Student: A tryptophan on a helix marks this site on the target, a toxin from a Gammaproteobacteria bacterium. The binder is a nanobody, numbered sequentially rather than by an antibody scheme.

Target: MKGDGGGDQGDGKGESRSVKWRITVPARRDLAGIWPYTQLRWNAGQADRYLDLLTARIVWLAGNKNLWIVRDDIRDGLFCYGEGRHRIFFTETSGVLTVVRVLHERMDIKRYVK

Starting binder: QVQLVESGGGLVQAGGSLTLSCVASGRTLGLRGMGWFRQAPGKEREFVAAIRRSDGSTNYADSVKGRFTISRDDAKNTVYLQMNSLKPEETAVYYCAAVEVLIGAMRAEGVDYWGQGTQVTVSS

Predicted structure:
Amino acid sequence: MKGDGGGDQGDGKGESRSVKWRITVPARRDLAGIWPYTQLRWNAGQADRYLDLLTARIVWLAGNKNLWIVRDDIRDGLFCYGEGRHRIFFTETSGVLTVVRVLHERMDIKRYVK
Amino acid sequence: QVQLVESGGGLVQAGGSLTLSCVASGRTLGLRGMGWFRQAPGKEREFVAAIRRSDGSTNYADSVKGRFTISRDDAKNTVYLQMNSLKPEETAVYYCAAVEVLIGAMRAEGVDYWGQGTQVTVSS
């Protein structure tokens, strides 16, 4: 299905019916904040491409459970996946991938995930 | 901080055409996608079409493919929906939508900004 809580919720459009995902409000805010940060550091075109890469990765992860990296060391049931300079943190319940945060690699993960 | 204003709705005979416009104003630089949804009485708001800001790629609901075309004019912060070969079942309020984050196809639950809607009525 799709991201929720004011964010997107994924169930694939014209794509595989096995893709179900959600995005939490904090994760959606994380993503929304990446564009202006990247635009200021680089340019609008690079910010567009980078955001597209990150968001495409989220959809891809929902169909590729075998590639999820377990991070139970941070939080029981937590997974992550790195893309570019960010890490996508997510959980899974009843066949739905929930993106909980998208944090820059330099951030203190335990401070912002818990 | 983003306002969306639709125009172009109205009454049209079946088989006819309409063009809807949506002008975005305010802090539009951060928008990653714009699109259209519609809601017929008693039904849930359903996706119609979207256009991605980054590369202009488009996505359509199966029910409108080949008949509807979404396009944009970045200089005017405007998106258009050309609707051809209109059917009576396409009678609905059409809503412009905009997102700061576009993940996959645009979904109603992920829309950040909605317009007030414009009525399209297709008579038989």

How do they meet?

Tutor: The structures are modelled, and every effect on binding is an estimate untested by experiment. The binder's Leu29 and Arg32, in CDR1, rest on that tryptophan, Trp35. Its Arg32 also pairs with target Asp48, while Arg52 and Ser54 in CDR2 engage target Asp52. From CDR3, Val101 lies against target Arg28, Leu31 and Ala32, and Ile103 against Trp21, Thr55 and Ile58. Each trial alters the parent, the best binder so far.

Student: How should Leu102Val, in CDR3, rank against the parent?

Tutor: Below it in predicted binding. Leu102 only grazes target Thr55. Valine gains a backbone hydrogen bond there, but the binder shifts, perhaps because branching beside the backbone suits this loop poorly.

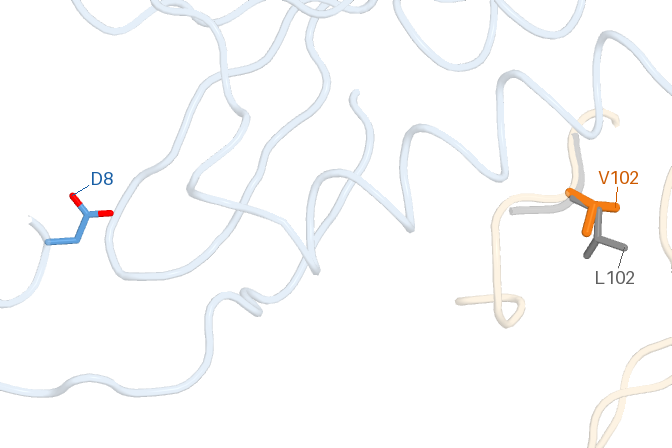
Leu102Val with target Asp8, showing the old side chain in gray, the new in orange and the target in blue. Each close-up shows one of several predicted models, with close polar atoms joined by dashes; only those that persist from model to model count as bonds in the text.

Student: Is binding preserved, improved or reduced by Glu100Lys+Gly110Asp in CDR3?

Tutor: Improved, by prediction, so this becomes the parent. Glu100 hardly reaches target Arg28 and Ala32, whereas Lys100 settles on Ala32. Asp110 keeps glycine's backbone hydrogen bond to target Arg28 and lays an acidic side chain against that positive residue. The pose moves, bringing binder Arg107 near the similarly charged target Arg22. Neither swap can be credited alone.

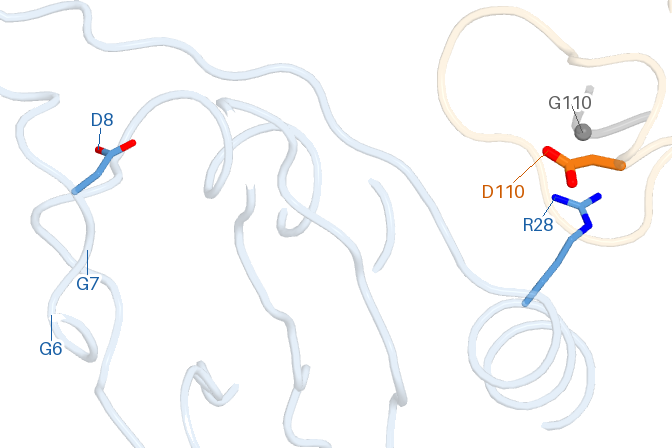
Gly110Asp with target Gly6, Gly7, Asp8 and Arg28.

Student: Does Leu29Ala bind more tightly or more loosely?

Tutor: Neither; it is expected to bind about as well, and the parent stays. Alanine still touches target Trp35, so leucine's extra reach seems dispensable.

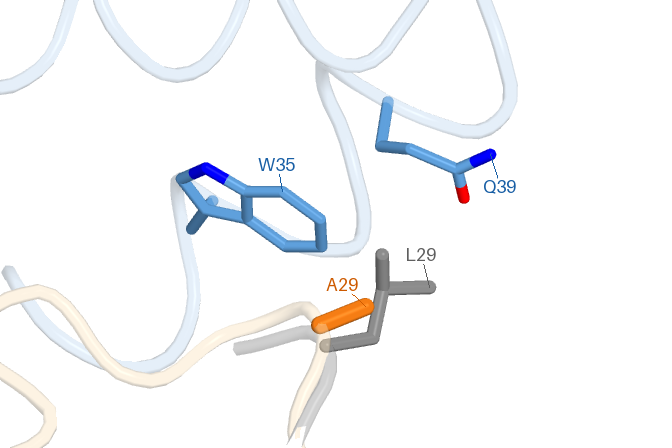
Leu29Ala with target Trp35 and Gln39.

Student: How does Val101Met affect the favorability of binding?

Tutor: It goes down in the model. Methionine retains the backbone hydrogen bond to target Arg28, but trades packing there for target Leu51. As the binder moves, its Leu29 reaches target Gln39 and its Lys100 leaves target Ala32. The longer chain may displace the loop.

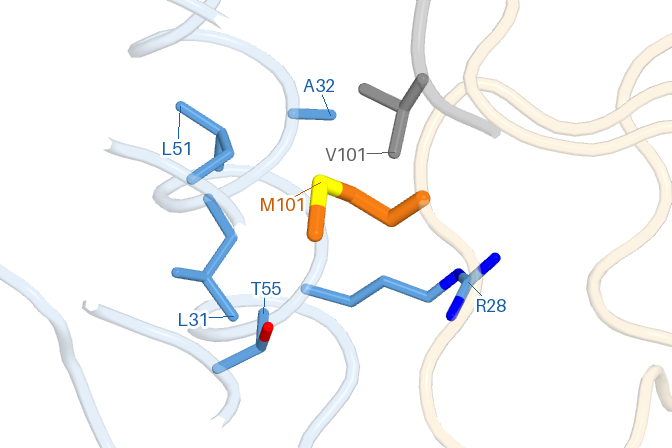
Val101Met with target Arg28, Leu31, Ala32, Leu51 and Thr55.

Student: What is the impact of Val101Trp on binding strength?

Tutor: Predicted strength decreases sharply. Tryptophan reaches target Ile23, Leu51 and Thr55, hydrogen bonding to the last, but gives up Ala32. The pose changes and binder Ile103 loses target Ile23. The ring's new contacts apparently cannot repay the loss of valine's compact fit.

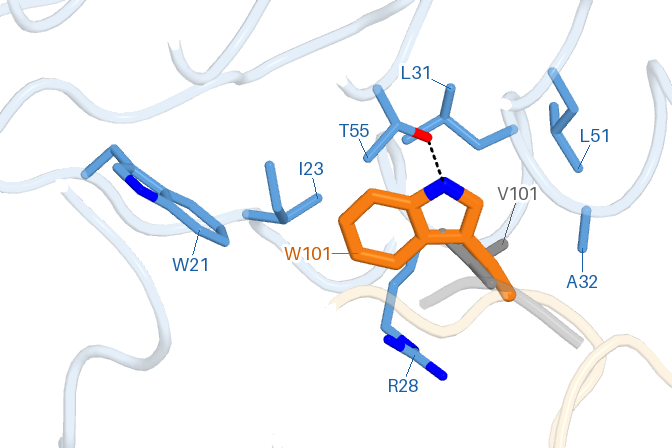
Val101Trp with target Ile23, Arg28, Leu31, Ala32, Leu51 and Thr55.

Student: Would Gly30Glu+Met106Phe tighten or loosen the grip?

Tutor: Loosen it, the model predicts. In CDR1, Gly30 brushes target Trp35, while glutamate finds no lasting partner. Position 106 in CDR3 has none before or after. Binder Val101 loses its packing against target Arg28, and binder Arg107 moves away from target Arg22, but the contacts do not reveal which swap is responsible.

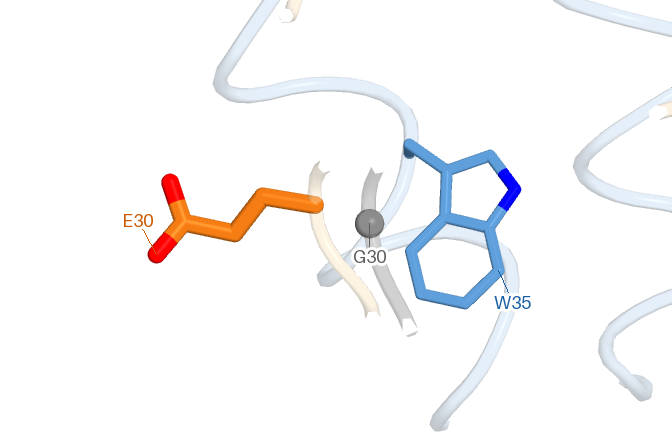
Gly30Glu with target Trp35.

Student: Where does Leu102Pro rank against the parent?

Tutor: Above it in computed binding, and the swap is carried forward. Proline, like leucine, only skims target Thr55, though binder Arg52 now leans on target Asp52. Proline restricts the backbone and may steady a useful loop shape that leucine and valine do not.

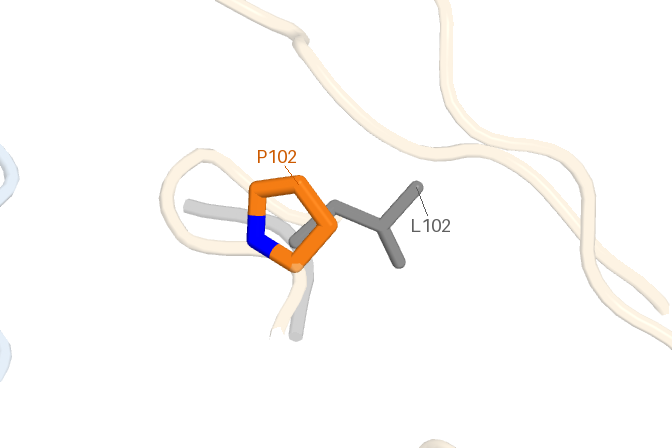
Leu102Pro, with no target residue close enough to draw.

Student: Does Ser54Asp preserve, improve or reduce binding?

Tutor: It reduces predicted binding. Serine sits against target Asp48 and hydrogen bonds to target Asp52. Aspartate loses that bond and brings a negative charge beside Asp52, which probably repels it. Binder Arg52 also loses its packing there.

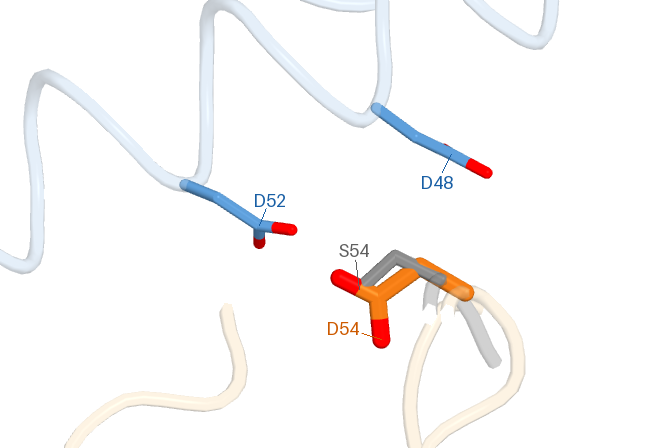
Ser54Asp with target Asp48 and Asp52.

Student: Is binding tighter or looser with Arg32Leu+Arg53Gln?

Tutor: Much looser, as modelled. In this parent, Arg32 forms salt bridges with target Asp48 and Asp52, and Arg53 in CDR2 with Asp48. Leucine keeps contact with target Trp35 and Leu51, but those bridges vanish and glutamine has no stable partner. The pose shifts, costing binder Arg52, Ser54 and Ile103 some packing. Removing positive charge from this acidic patch is a likely cause, though each swap's share is unknown.

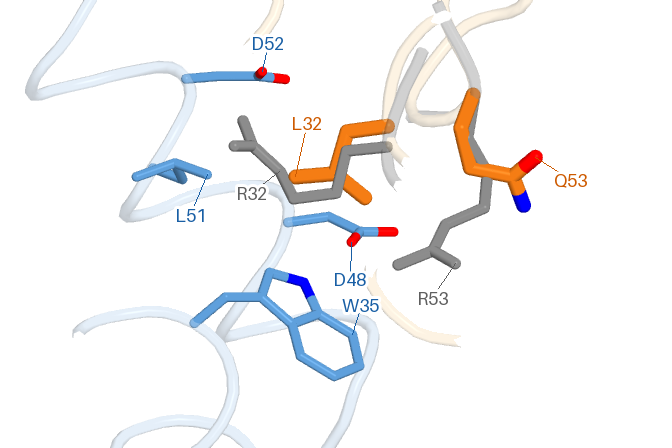
Arg32Leu+Arg53Gln with target Trp35, Asp48, Leu51 and Asp52.

Student: What happens to the favorability of binding with Arg107His in CDR3?

Tutor: It is predicted to be essentially unaffected, so the parent stays. Histidine avoids arginine's approach to target Arg22, lies along target Lys2, Gly3 and Asp4, and hydrogen bonds to the Gly3 backbone. This glycine-rich end of the target may be too flexible to reward such contacts.

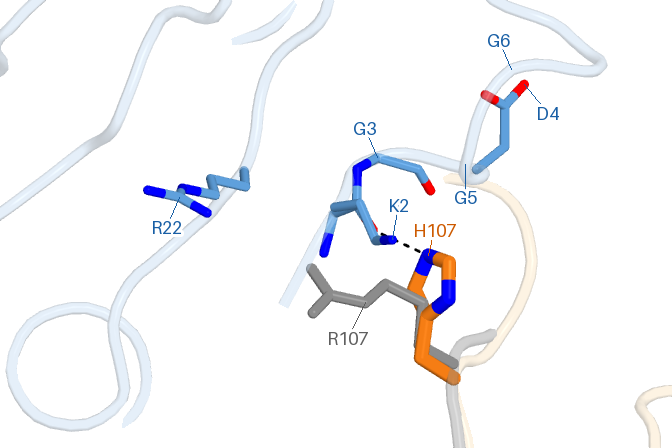
Arg107His with target Lys2, Gly3, Asp4 and Arg22.

Student: What does Ser54Lys do to binding strength?

Tutor: Computed strength decreases. Lysine makes a salt bridge with target Asp52, but serine's hydrogen bond and its contact with target Asp48 go, as does binder Arg52's packing on Asp52. Complementary charge seems insufficient here.

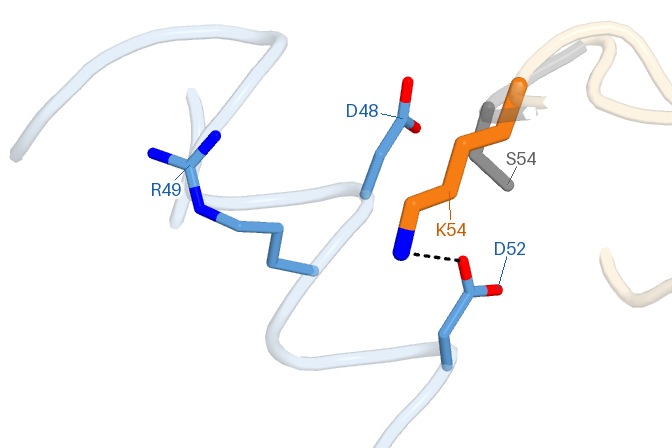
Ser54Lys with target Asp48, Arg49 and Asp52.

Student: Would Arg32Trp+Arg52Lys tighten or loosen the hold?

Tutor: Loosen it greatly, by prediction. Trp32 touches target Leu51 but lacks arginine's contact with Trp35 and its bridges to Asp48 and Asp52. Lys52 forms a salt bridge with target Asp52, where arginine simply rests against it. The binder moves, and its Ile103 leaves target Val59. The lost bridges are a plausible cause, but this trial cannot separate the swaps.

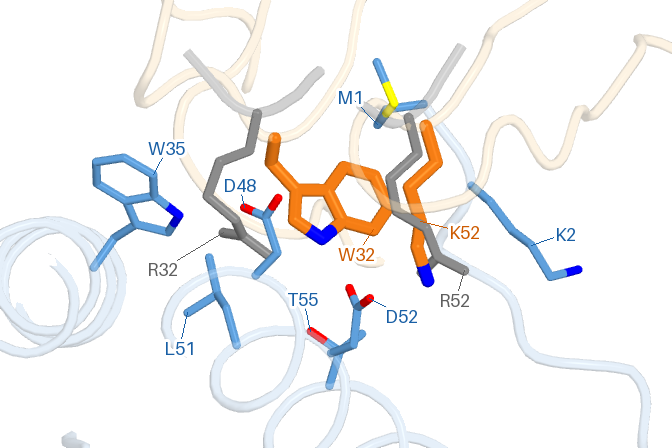
Arg32Trp+Arg52Lys with target Trp35, Asp48, Leu51 and Asp52.

Student: How does Val99Ile, in CDR3, rank?

Tutor: Level with the parent in expected binding, and it is not kept. Valine scarcely meets target Arg28, and isoleucine makes no persistent contact. The pose shifts and binder Arg52 loses its packing on target Asp52, at no evident cost.

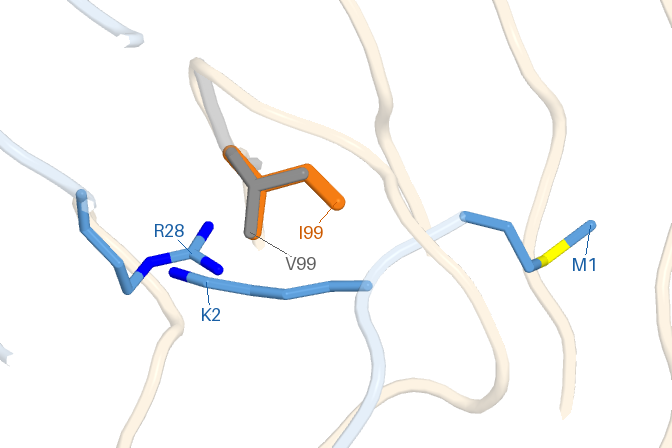
Val99Ile with target Met1, Lys2 and Arg28.

Student: Is binding preserved, improved or reduced after Ser54Gln?

Tutor: Reduced, in the prediction. Glutamine stays against target Asp48 but misses the hydrogen bond to Asp52, and binder Arg52 again loses its packing. Since glutamine is neutral, size may matter as well as charge.

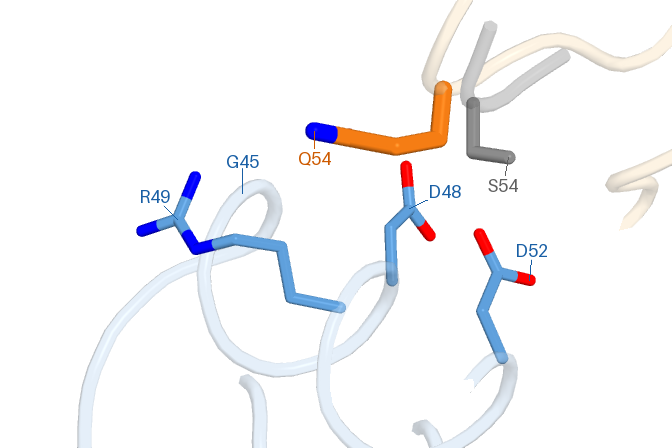
Ser54Gln with target Gly45, Asp48, Arg49 and Asp52.

Student: Does Arg52Gln bind more tightly or more loosely than the parent?

Tutor: Far more loosely, the model suggests. Arginine lies against target Asp52, but the variant cannot be placed reliably, so its contacts are unknown. Losing the positive charge facing that aspartate is a reasonable guess at the cause.

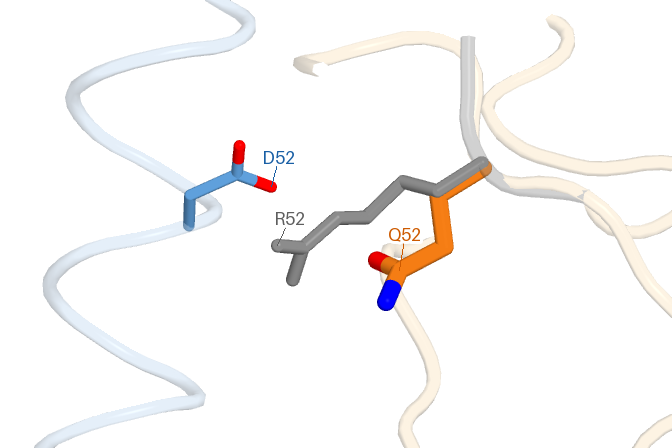
Arg52Gln laid onto the parent's pose, with target Asp52.

Student: How is the favorability of binding affected by Arg107Ser+Asp110Thr?

Tutor: It is about unchanged as computed, and the parent stays. Ser107 avoids target Arg22 and finds no regular partner. Thr110 still touches target Arg28, without the salt bridge Asp110 makes in this parent, and binder Arg52 loses its packing on target Asp52. Lost repulsion may offset lost attraction, or both may matter little.

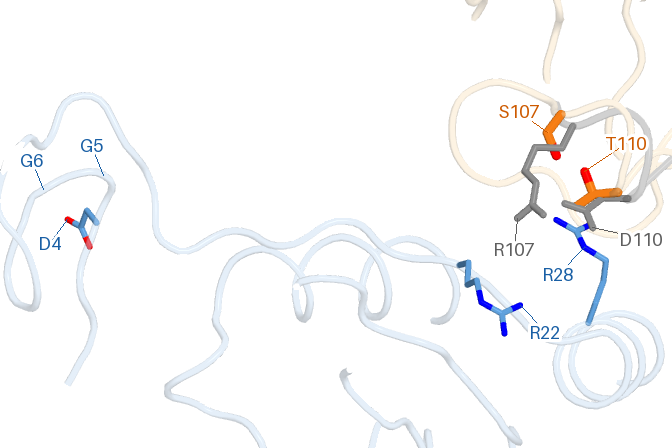
Arg107Ser+Asp110Thr with target Asp4, Arg22 and Arg28.

Student: What is the impact of Arg52Lys alone?

Tutor: Predicted binding strength increases, making this the parent. Arginine's packing against target Asp52 becomes a salt bridge, perhaps because the shorter lysine places its charge better. This points to Arg32Trp as the damaging swap in the earlier pair.

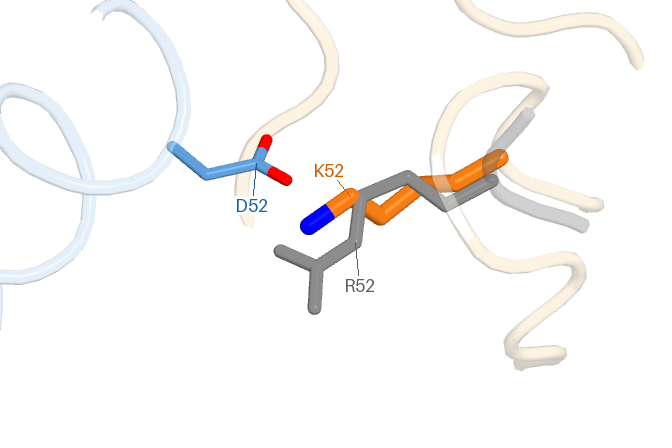
Arg52Lys with target Asp52.

Student: Would Ser54Arg tighten or loosen the grip?

Tutor: It is expected to loosen it a great deal. Arginine spreads over target Asp48, Arg49 and Asp52, replacing serine's hydrogen bond to Asp52 with a salt bridge. Those contacts alone do not explain the drop, but every larger residue tried here fares worse, suggesting limited room.

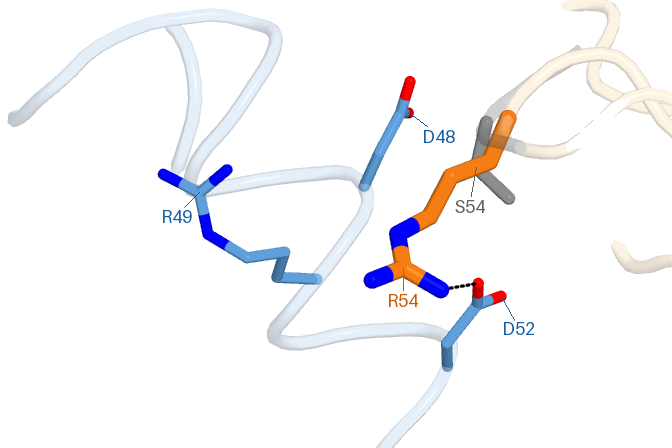
Ser54Arg with target Asp48, Arg49 and Asp52.

Student: Which design is best overall?

Tutor: The one carrying Arg52Lys+Glu100Lys+Leu102Pro+Gly110Asp. Its predicted binding is far better than the starting binder's, and its interface is modelled with confidence.

Final binder: QVQLVESGGGLVQAGGSLTLSCVASGRTLGLRGMGWFRQAPGKEREFVAAIKRSDGSTNYADSVKGRFTISRDDAKNTVYLQMNSLKPEETAVYYCAAVKVPIGAMRAEDVDYWGQGTQVTVSS

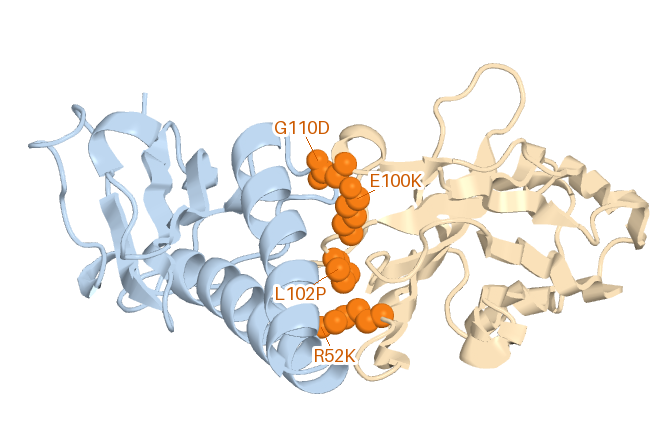
The final complex, with the target pale blue, the binder pale orange and the changed side chains as orange spheres.

Student: What does this target want from a binder?

Tutor: At the target's acidic Asp48 and Asp52, the predictions favor precisely placed positive charge: arginine at binder position 32, which also covers target Trp35, and lysine at 52, beside a small hydrogen-bonding serine at 54.

In CDR3, they favor compact Val101 against target Leu31 and Ala32, with its backbone bonded to Arg28, followed by proline at 102. Binder Ile103, never varied, covers the largely hydrophobic patch of target Trp21, Ile23, Thr55, Ile58 and Val59. Binder Lys100 and Asp110 are favored as a pair, facing target Ala32 and Arg28. Binder positions 29, 99 and 107 appear tolerant of the swaps tried.

The predictions argue against enlarging binder residues 54 or 101, even when that adds contacts, and against removing the positive charges that face the acidic patch.